# Designing a nanobody against glutathione S-transferase GST-6.0

The target is GST-6.0, a glutathione S-transferase from Pseudomonadota. The site lies mainly in the C-terminal half of its chain, where helices and loops present a mixture of nonpolar side chains, charged groups and exposed backbone.

Target sequence: MKLFYKPGACSMAAHILLNEAGAPYLLEKVDTEQGTTETGVSYLTTNPRGYVPALRLDDGAVLTENVAILHWIGEQFPELAPEFNEQPLLRFRQLELLSFLSSELHKAFSPYFSGKTFAEAEQAVIRSRLDAKLGQFNDLLAQGQSYLIADAFSVADAYAFVILNWTNFIGVPLDAWPETKAYVARIAARPSTRKTLQEEGLAA

The binder is a nanobody (VHH) of 116 residues, with three binding loops, CDR1 to CDR3.

Starting sequence: QVQLVESGGGLVQPGGRLRLSCAASGFTFEGAGMQWYRQSPGTERELVAAIIPLSDRTDYGDSVKGRFTISRDNAKTTVYLEMNSLKPEDTATYYCSAFYANTEYWGRGTQVTVSS

Here is the predicted structure of the unmutated complex.
């Protein structure tokens, strides 16, 4: 398998999960602005929409869309979440969470990465909308859970961590959401996450 | 230990220019959002400029937009603030800040005074 990624982007979720699984894989960095890979190839031949991640499988098939890729990895490596074998509904709770993460929490960060310059009044509205989604996420941890599903690390936690880590990039404190702050630190401390951050050039 | 050390402040005439530097150490610079803030006596600290890691994207306060430019040099682990067309209302202590591992770090600040 080959993961096409951009350092710090949502593609990091798949990178974390491949490290958690101990799976054999290759990495290829993408310059999404130039539409090229680190080997100089046009990325649009791999993914016509130009987004990361893309996952090339061993048979040459290419999966795109982060949620689809993450779900596929969870299905290929069921040892990542063995509790799902005894509770089939948990797979659908995972899809429910991946949908919220993709369509709502991730989307709330999009203005910060759009390349557009915003006036201060617009920045305040954008920040207020982000704060509302961070609050909704924090509520998922309100009962003191360590992880989102069955109190065990799974695919949704990898994606949630990557999105929430963007607060470090944009300088938004998590002090108002202490359960979320602790959660991000917990995921960041996992060996697979530390390895992934190092491989993407975001940690020593 | 995380350290942020500002330099380049001073006294300058209206219409003048200054370049502030913030030398950073003790963390992976490439993974941190970097910002400049300023504070005048009796006011709240305000965001002047921000630069996002792994990107050339920048953001500015309305009062400085078009006059100030933030940039970063990953090889020197330094963030800069180029200040042009300085006005008396730009007089403040300027602070560098870094956001890394869910922790906000601050420098000690450097004074900029714009006066005739």
């Amino acid at each position: 398998m080959k993961l096409f990624y951009k350092p710090g982007a949502c593609s990091m979720a798949a990178h974390i999960l491949l490290n958690e699984a101990g799976a054999p894989y290759l990495l290829e960095k993408v310059d999404t602005e130039q539409g090229t890979t680190e080997t100089g190839v046009s990325y649009l031949t791999t993914n016509p929409r130009g987004y990361v991640p893309a996952l090339r499988l061993d048979d040459g098939a290419v999966l795109t869309e982060n949620v689809a890729i993450l779900h596929w990895i969870g299905e290929q490596f069921p040892e990542l979440a063995p509790e799902f074998n005894e509770q089939p509904l948990l797979r659908f709770r995972q899809l429910e969470l991946l949908s919220f993460l993709s369509s709502e929490l991730h989307k709330a960060f999009s203005p910060y990465f759009s390349g557009k310059t915003f006036a201060e009044a617009e920045q305040a509205v954008i920040r207020s909308r982000l704060d509302a989604k961070l609050g909704q996420f924090n509520d998922l941890l309100a009962q003191g859970q360590s992880y989102l599903i069955a109190d065990a690390f799974s695919v949704a936690d990898a994606y949630a961590f990557v999105i929430l880590n963007w607060t470090n990039f944009i300088g938004v404190p998590l002090d108002a959401w202490p359960e979320t702050k602790a959660y991000v630190a917990r995921i960041a401390a996992r060996p697979s996450t530390r390895k992934t951050l190092q491989e993407e050039g975001l940690a020593a | 230990q995380v350290q942020l050390v500002e330099s380049g402040g001073g006294l300058v005439q209206p219409g003048g220019r200054l370049r502030l530097s913030c030398a950073a150490s003790g963390f992976t610079f490439e993974g941190a959002g970097m910002q400049w803030y300023r504070q005048s006596p009796g006011t709240e600290r305000e965001l002047v400029a921000a630069i996002i890691p792994l990107s050339d994207r920048t953001d500015y306060g309305d009062s400085v937009k078009g006059r100030f430019t933030i940039s970063r040099d990953n090889a020197k682990t330094t963030v800069y603030l180029e200040m042009n067309s300085l006005k008396p209302e730009d007089t403040a202590t300027y602070y560098c800040s870094a956001f890394y591992a869910n922790t906000e770090y601050w420098g000690r600040g450097t004074q900029v005074t714009v006066s005739s």

Numbering runs sequentially along each chain and follows no antibody scheme. Every structure and binding effect here is a computational prediction, not a measurement. All mutations are in the binder, and each variant is built on and compared with the best design so far.

## 1. p.Gly31Phe/p.Ile52Gln

The predicted annotation for p.Gly31Phe/p.Ile52Gln is affinity-reducing. In the starting design, CDR1 Gly31 grazes target Phe169 and Leu202, while CDR2 Ile52 rests against target Phe113, Phe169 and Ile170. The variant adds bulk at one position and polarity at the other. It has no reliable pose, so neither mutation can be singled out.

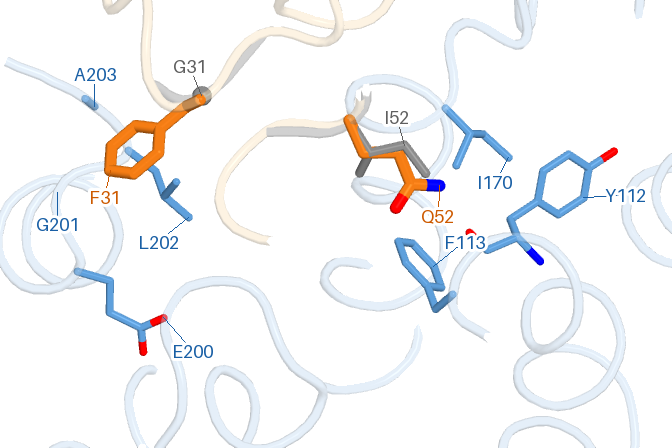
Close-up of p.Gly31Phe/p.Ile52Gln overlaid on the earlier pose near target Phe113, Ile170 and Leu202, with old side chains gray, new ones orange and target residues blue. Dashes in these pictures mark polar contacts in a single prediction; the text goes by what most predictions agree on, which may be fewer bonds.

## 2. p.Gly31Phe

Basically, p.Gly31Phe alone pushes predicted binding downward. A ring might seem to suit the nonpolar target Phe169 and Leu202, but the binder's placement is again uncertain, and the contacts do not show why. The starting design stays.

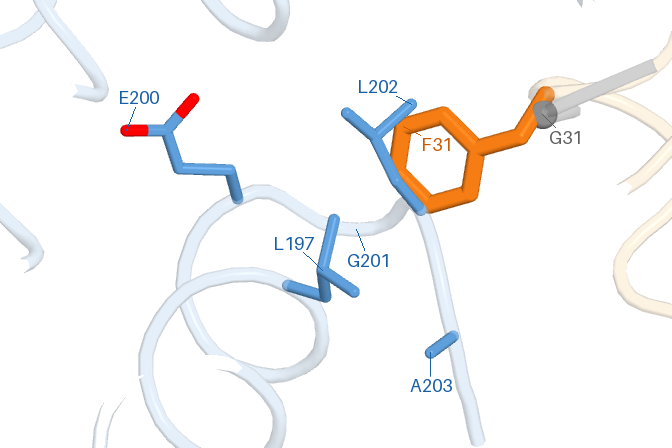
The p.Gly31Phe mutation overlaid on the earlier pose near target Gly201, Leu202 and Ala203.

## 3. p.Gly33Arg/p.Ile52Gln/p.Pro53Leu

The predicted affinity of p.Gly33Arg/p.Ile52Gln/p.Pro53Leu comes out ahead of the starting design. CDR1 Gly33 makes a backbone-to-backbone hydrogen bond with target Asn168; Arg33 instead bonds to the backbone of target Phe169 and leans on Ile170. In CDR2, Gln52 touches the target more lightly than isoleucine, and Leu53 keeps proline's contact with target Phe169.

Binder Asp56 also no longer sits near the like charge of target Glu33, which may help. The credit cannot be divided, and all three mutations carry forward.

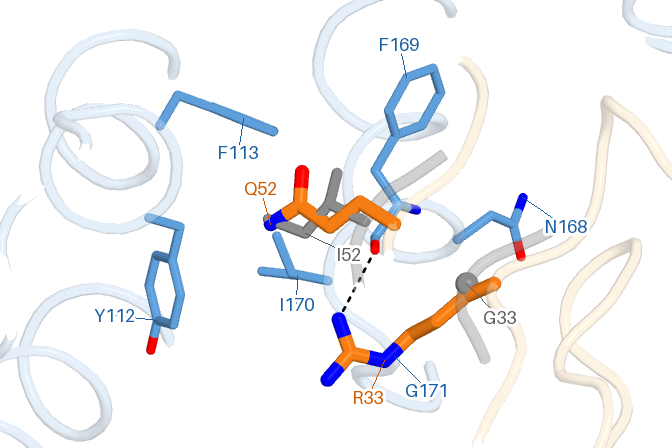
The p.Gly33Arg/p.Ile52Gln mutations with target Tyr112, Phe113, Phe169 and Ile170.

## 4. p.Arg33Asn/p.Arg57Ser

The predicted annotation for p.Arg33Asn/p.Arg57Ser is strongly affinity-reducing. Beforehand, Arg33 reaches target Phe169 and Ile170, while CDR2 Arg57 lies against target Phe113 and hydrogen-bonds to the backbone there and at Tyr112. The shorter side chains may fall short of these partners, although no dependable pose emerges to check this.

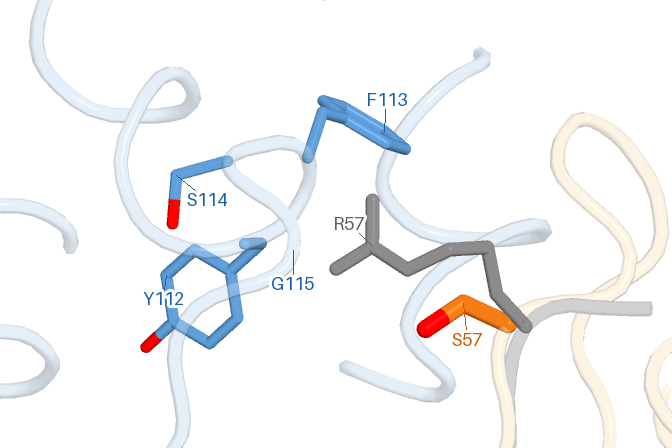
The p.Arg57Ser mutation overlaid on the earlier pose beside target Tyr112 and Phe113.

## 5. p.Thr28Tyr/p.Leu53Phe/p.Leu54Arg

Basically, p.Thr28Tyr/p.Leu53Phe/p.Leu54Arg sends predicted binding sharply downward. In the parent, CDR1 Thr28 contacts target Ala203 and the Ala204 backbone, Leu53 meets target Phe169, and CDR2 Leu54 meets target Pro7 and Leu202. Two rings and a charge may overload this largely nonpolar surface, but the variant's position is unresolved.

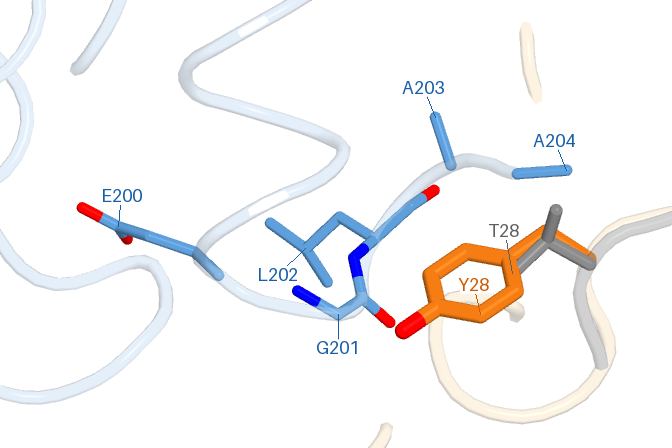
The p.Thr28Tyr mutation overlaid on the earlier pose near target Leu202, Ala203 and Ala204.

## 6. p.Phe99Leu

The predicted affinity of p.Phe99Leu falls far behind the best design so far. CDR3 Phe99 covers target Asn168, Gly171, Val172 and Pro173. Leucine is also hydrophobic, yet here it yields no trustworthy pose, and the contacts leave the size of the loss unexplained.

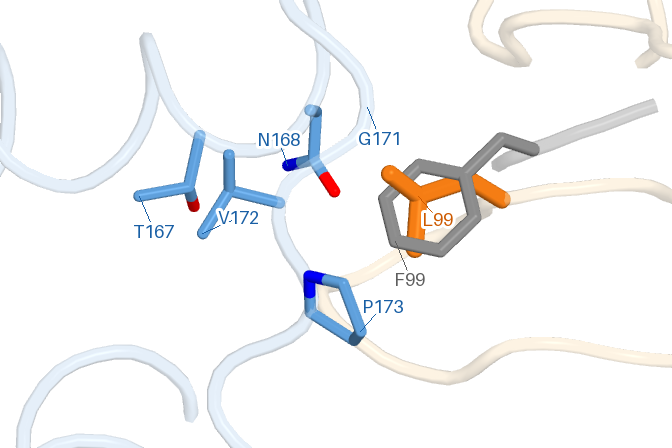
The p.Phe99Leu mutation with target Asn168, Gly171, Val172 and Pro173.

## 7. p.Gln52Ser/p.Arg57Leu/p.Asn102Val

The predicted annotation for p.Gln52Ser/p.Arg57Leu/p.Asn102Val is strongly affinity-reducing, with no secure pose. Gln52 has only glancing contacts to lose. Arg57, however, bonds to the backbone of target Tyr112 and Phe113, which a leucine side chain cannot do. CDR3 Asn102 touches target Leu174 and bonds through its backbone to Asn168. Losing polar groups may matter, but no mutation is isolated.

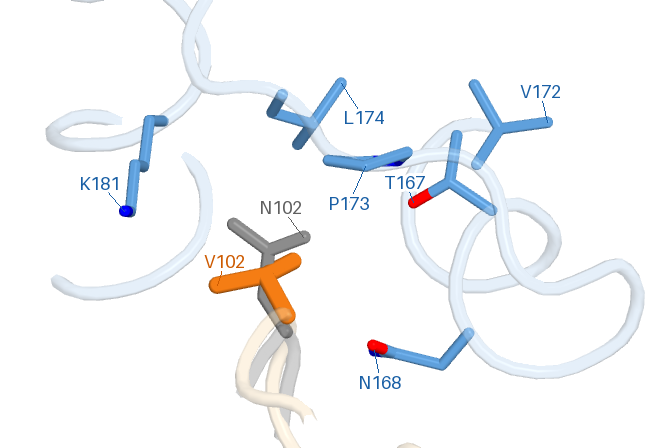
The p.Asn102Val mutation overlaid on the earlier pose near target Thr167, Asn168 and Leu174.

## 8. p.Leu53Ala

Basically, p.Leu53Ala pushes predicted binding upward. Alanine retains leucine's packing against target Phe169 and adds a backbone-to-backbone hydrogen bond with it, suggesting that a small side chain lets the main chains approach. Binder Gln52 now settles against target Ile170, Arg33 moves its hydrogen bond to that residue's backbone, and Leu54 leaves target Pro7. Ala53 is kept.

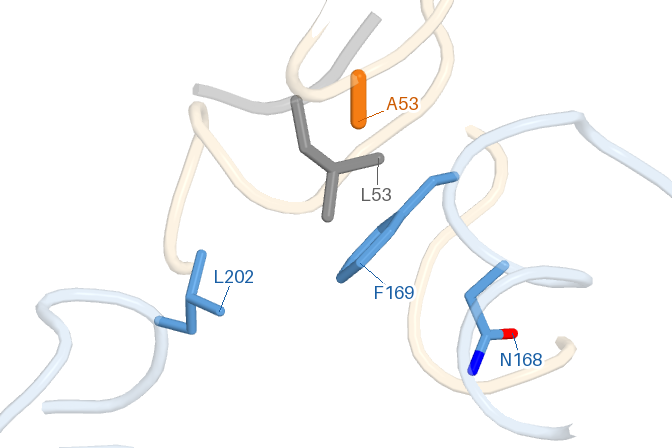
The p.Leu53Ala mutation with target Asn168, Phe169 and Leu202.

## 9. p.Arg33Ala/p.Thr103Glu

In predicted affinity, p.Arg33Ala/p.Thr103Glu comes out ahead. Ala33 gives up arginine's contacts with target Ile170 but restores the backbone bond to Asn168 seen with glycine. In CDR3, Thr103 has no lasting partner, whereas Glu103 forms a salt bridge with target Lys181. Binder Asn102 also trades target Leu174 for a hydrogen bond to Thr167. Either mutation could drive the gain, and both are retained.

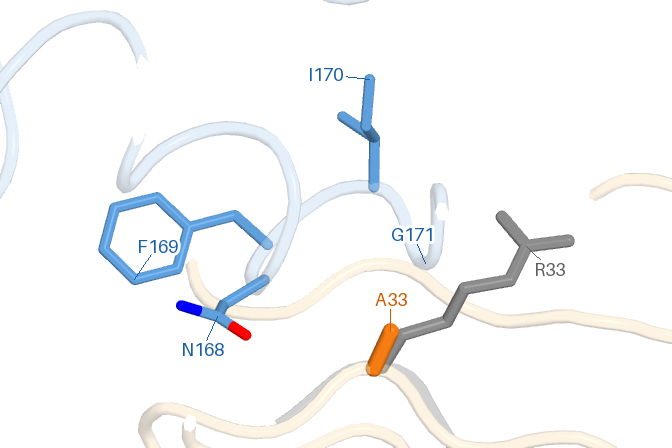
The p.Arg33Ala mutation with target Asn168, Phe169 and Ile170.

## 10. p.Gly31Phe

On this background, the predicted annotation for p.Gly31Phe is affinity-enhancing. Where glycine only brushes the surface, the ring nestles against target Pro7, Phe169, Gly201 and Leu202, a suitably nonpolar patch. Binder Leu54 loses target Leu202, Arg57 gains packing on target Tyr112, and framework Lys65 gains a salt bridge to target Glu120.

The same mutation sets the design back in variant 2, so the intervening changes presumably position the binder to accept the ring. Phe31 carries forward.

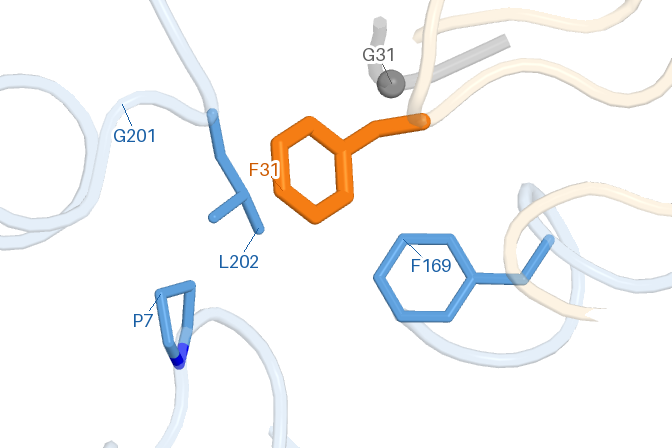
The p.Gly31Phe mutation with target Pro7, Phe169, Gly201 and Leu202.

## 11. p.Glu103Trp

Basically, p.Glu103Trp drives predicted binding steeply downward, leaving the pose in doubt. Tryptophan cannot replace glutamate's salt bridge to target Lys181, and its bulk may also be hard to house. This supports a role for the charge pair without separating those two explanations.

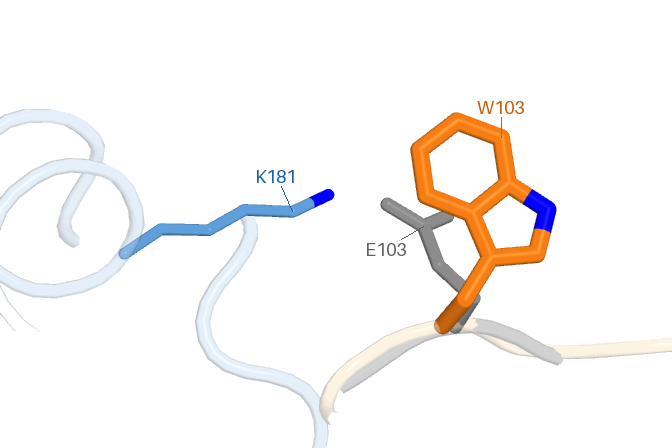
The p.Glu103Trp mutation beside target Lys181.

## 12. p.Thr28Ala/p.Phe99Leu

The predicted affinity of p.Thr28Ala/p.Phe99Leu comes out ahead of the best design so far. Ala28 still touches target Leu202 but loses threonine's hydrogen bond to that backbone and its contact with Ala203. Phe99 by now rests on target Gly171 and Pro173, whereas Leu99 also reaches Asn168 and Val172. Binder Arg57 gains target Phe118.

Both mutations are adopted. Given variant 6, leucine's fit appears to depend on the rest of the binder, possibly including Ala28.

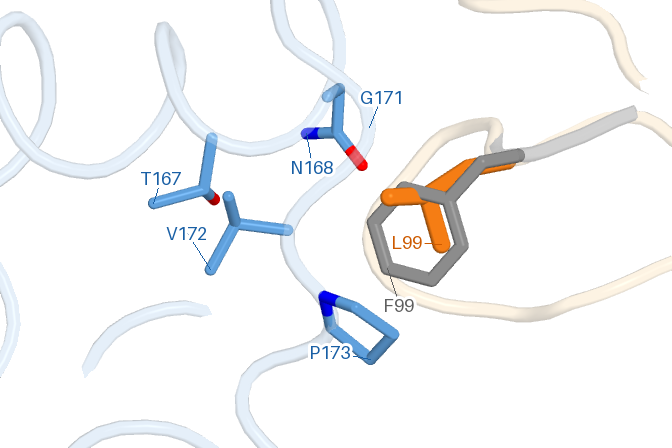
The p.Phe99Leu mutation with target Asn168, Gly171, Val172 and Pro173.

## 13. p.Ala53Gly/p.Leu54Phe

The predicted annotation for p.Ala53Gly/p.Leu54Phe is affinity-reducing. Gly53 keeps the backbone bond to target Phe169 but loses alanine's packing. Phe54 adds target Lys6 and Phe113 to leucine's contact with Phe169. Meanwhile, binder Phe31 loses target Gly201, and Arg57 loses target Tyr112 and its bond to the Lys116 backbone. The local gain seems to be outweighed by these losses.

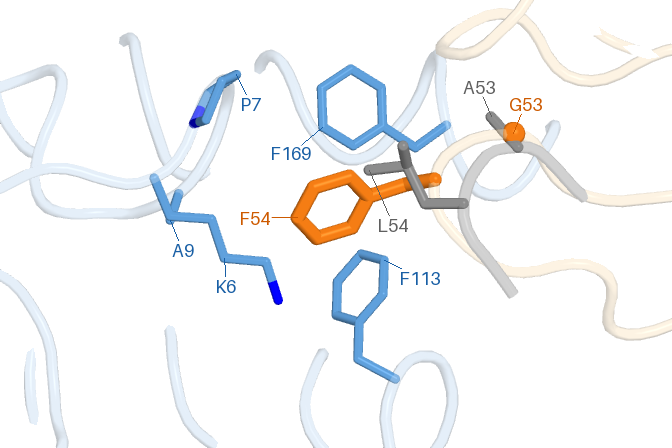
The p.Ala53Gly/p.Leu54Phe mutations with target Lys6, Phe113 and Phe169.

## 14. p.Leu54Tyr/p.Asn102Asp

Basically, p.Leu54Tyr/p.Asn102Asp pulls predicted binding far downward. Beforehand, Leu54 lies against target Phe169, and Asn102 hydrogen-bonds to target Thr167 and, through its backbone, Asn168. Tyrosine adds bulk, while aspartate replaces a hydrogen-bond donor with a charge. Either could be responsible, and the complex is too uncertain to say which.

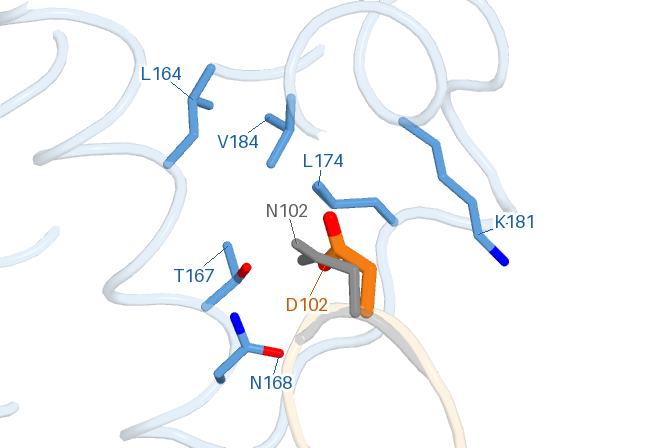
The p.Asn102Asp mutation overlaid on the earlier pose near target Thr167, Asn168 and Lys181.

## 15. p.Ala53Ile

In predicted affinity, p.Ala53Ile comes out far behind, with no convincing pose. Ala53 sits close enough to target Phe169 for both packing and a backbone bond. Isoleucine branches right next to the main chain and may obstruct that approach more than the leucine tolerated earlier.

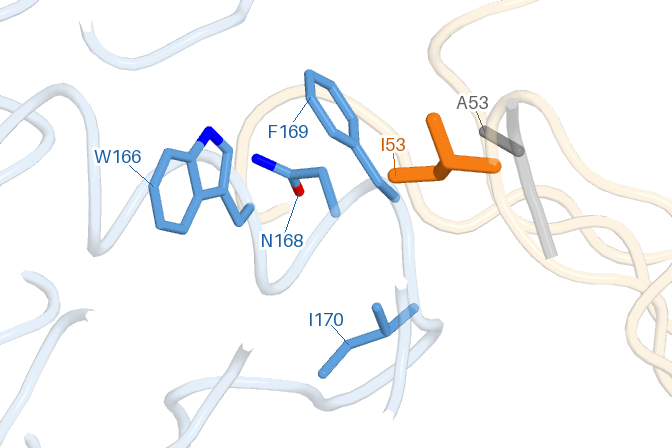
The p.Ala53Ile mutation overlaid on the earlier pose near target Asn168, Phe169 and Ile170.

## 16. p.Leu99Glu

The predicted annotation for p.Leu99Glu is strongly affinity-reducing. Leu99 covers target Asn168, Gly171, Val172 and Pro173, none of which offers a positive charge. Burying a carboxylate there is probably costly, although the variant cannot be placed with any certainty.

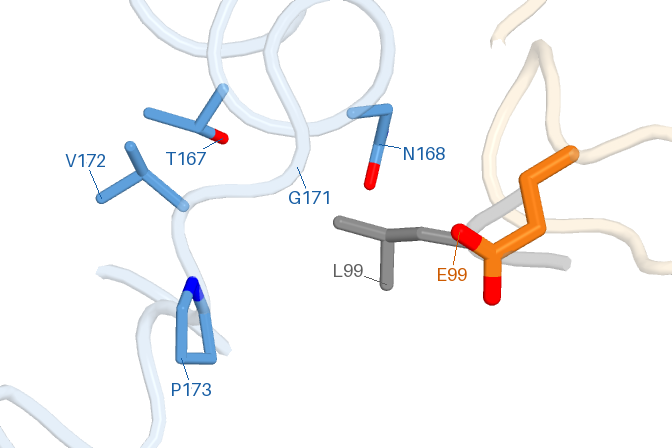
The p.Leu99Glu mutation with target Asn168, Gly171, Val172 and Pro173.

## 17. p.Leu99Trp

Basically, p.Leu99Trp leaves predicted binding about where it is. Tryptophan keeps leucine's contacts with target Asn168, Gly171 and Pro173 but loses Val172, while binder Ala33 picks up target Ile170. The patch seems to accept a larger hydrophobic group without rewarding it, and Leu99 stays.

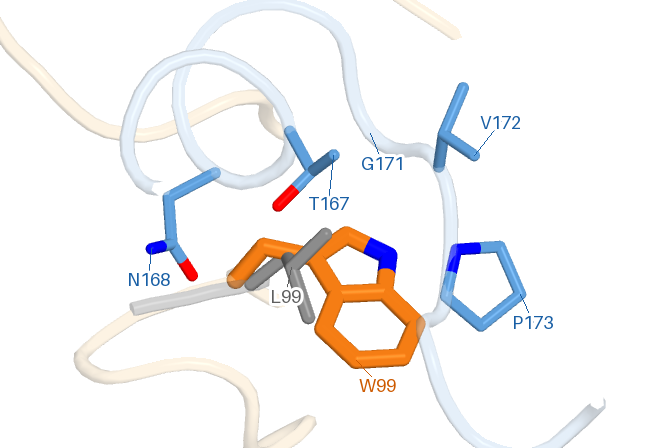
The p.Leu99Trp mutation with target Asn168, Gly171, Val172 and Pro173.

## 18. p.Ala32Tyr/p.Ala53Glu

The predicted affinity of p.Ala32Tyr/p.Ala53Glu comes out far behind the best design so far. CDR1 Ala32 only skims target Asn168, and Ala53 fits closely against target Phe169. A ring and a charge may crowd this region, but without a reliable pose that remains an inference.

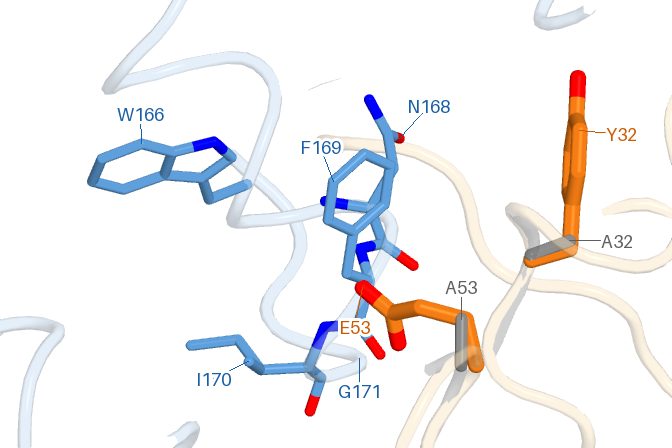
The p.Ala32Tyr/p.Ala53Glu mutations overlaid on the earlier pose near target Asn168, Phe169 and Ile170.

## The final design and what the target favors

The best design overall is variant 12, which differs from the start by p.Thr28Ala/p.Gly31Phe/p.Gly33Ala/p.Ile52Gln/p.Pro53Ala/p.Phe99Leu/p.Thr103Glu. It is predicted to bind far better than the starting design, and its interface is modelled with confidence.

Final sequence: QVQLVESGGGLVQPGGRLRLSCAASGFAFEFAAMQWYRQSPGTERELVAAIQALSDRTDYGDSVKGRFTISRDNAKTTVYLEMNSLKPEDTATYYCSALYANEEYWGRGTQVTVSS

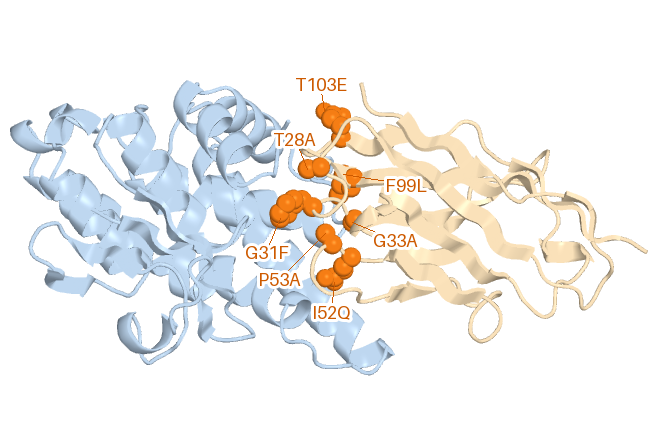
The whole final complex, with the target pale blue, the binder pale orange and side chains that differ from the start as orange spheres.

The predictions favor a close approach to target Asn168 and Phe169. Alanines at binder positions 33 and 53 pair their backbones with these residues, while the backbones of binder Ala101 and Asn102 also bond to Asn168. Around this center, they favor nonpolar packing: binder Phe31 against target Pro7, Phe169 and Leu202, Ala28 against Leu202, Leu54 against Phe169, and leucine or tryptophan at binder position 99 over target Gly171 and Pro173.

Polar side chains complete the modelled interface. Binder Glu103 pairs with target Lys181, Lys65 with target Glu120, and Asn102 with target Thr167. Binder Gln52 and Arg57 both lie against target Tyr112 and bond to the target backbone, at Tyr112 and Lys116 respectively.

The predictions disfavor isoleucine at binder position 53, glutamate at 99 and tryptophan at 103. Replacing binder Leu54, Arg57 or Asn102 also fares poorly, though only in combination with other mutations. Finally, Phe31 and Leu99 are favored only on a later background, so each side chain needs to be judged together with the rest of the binder.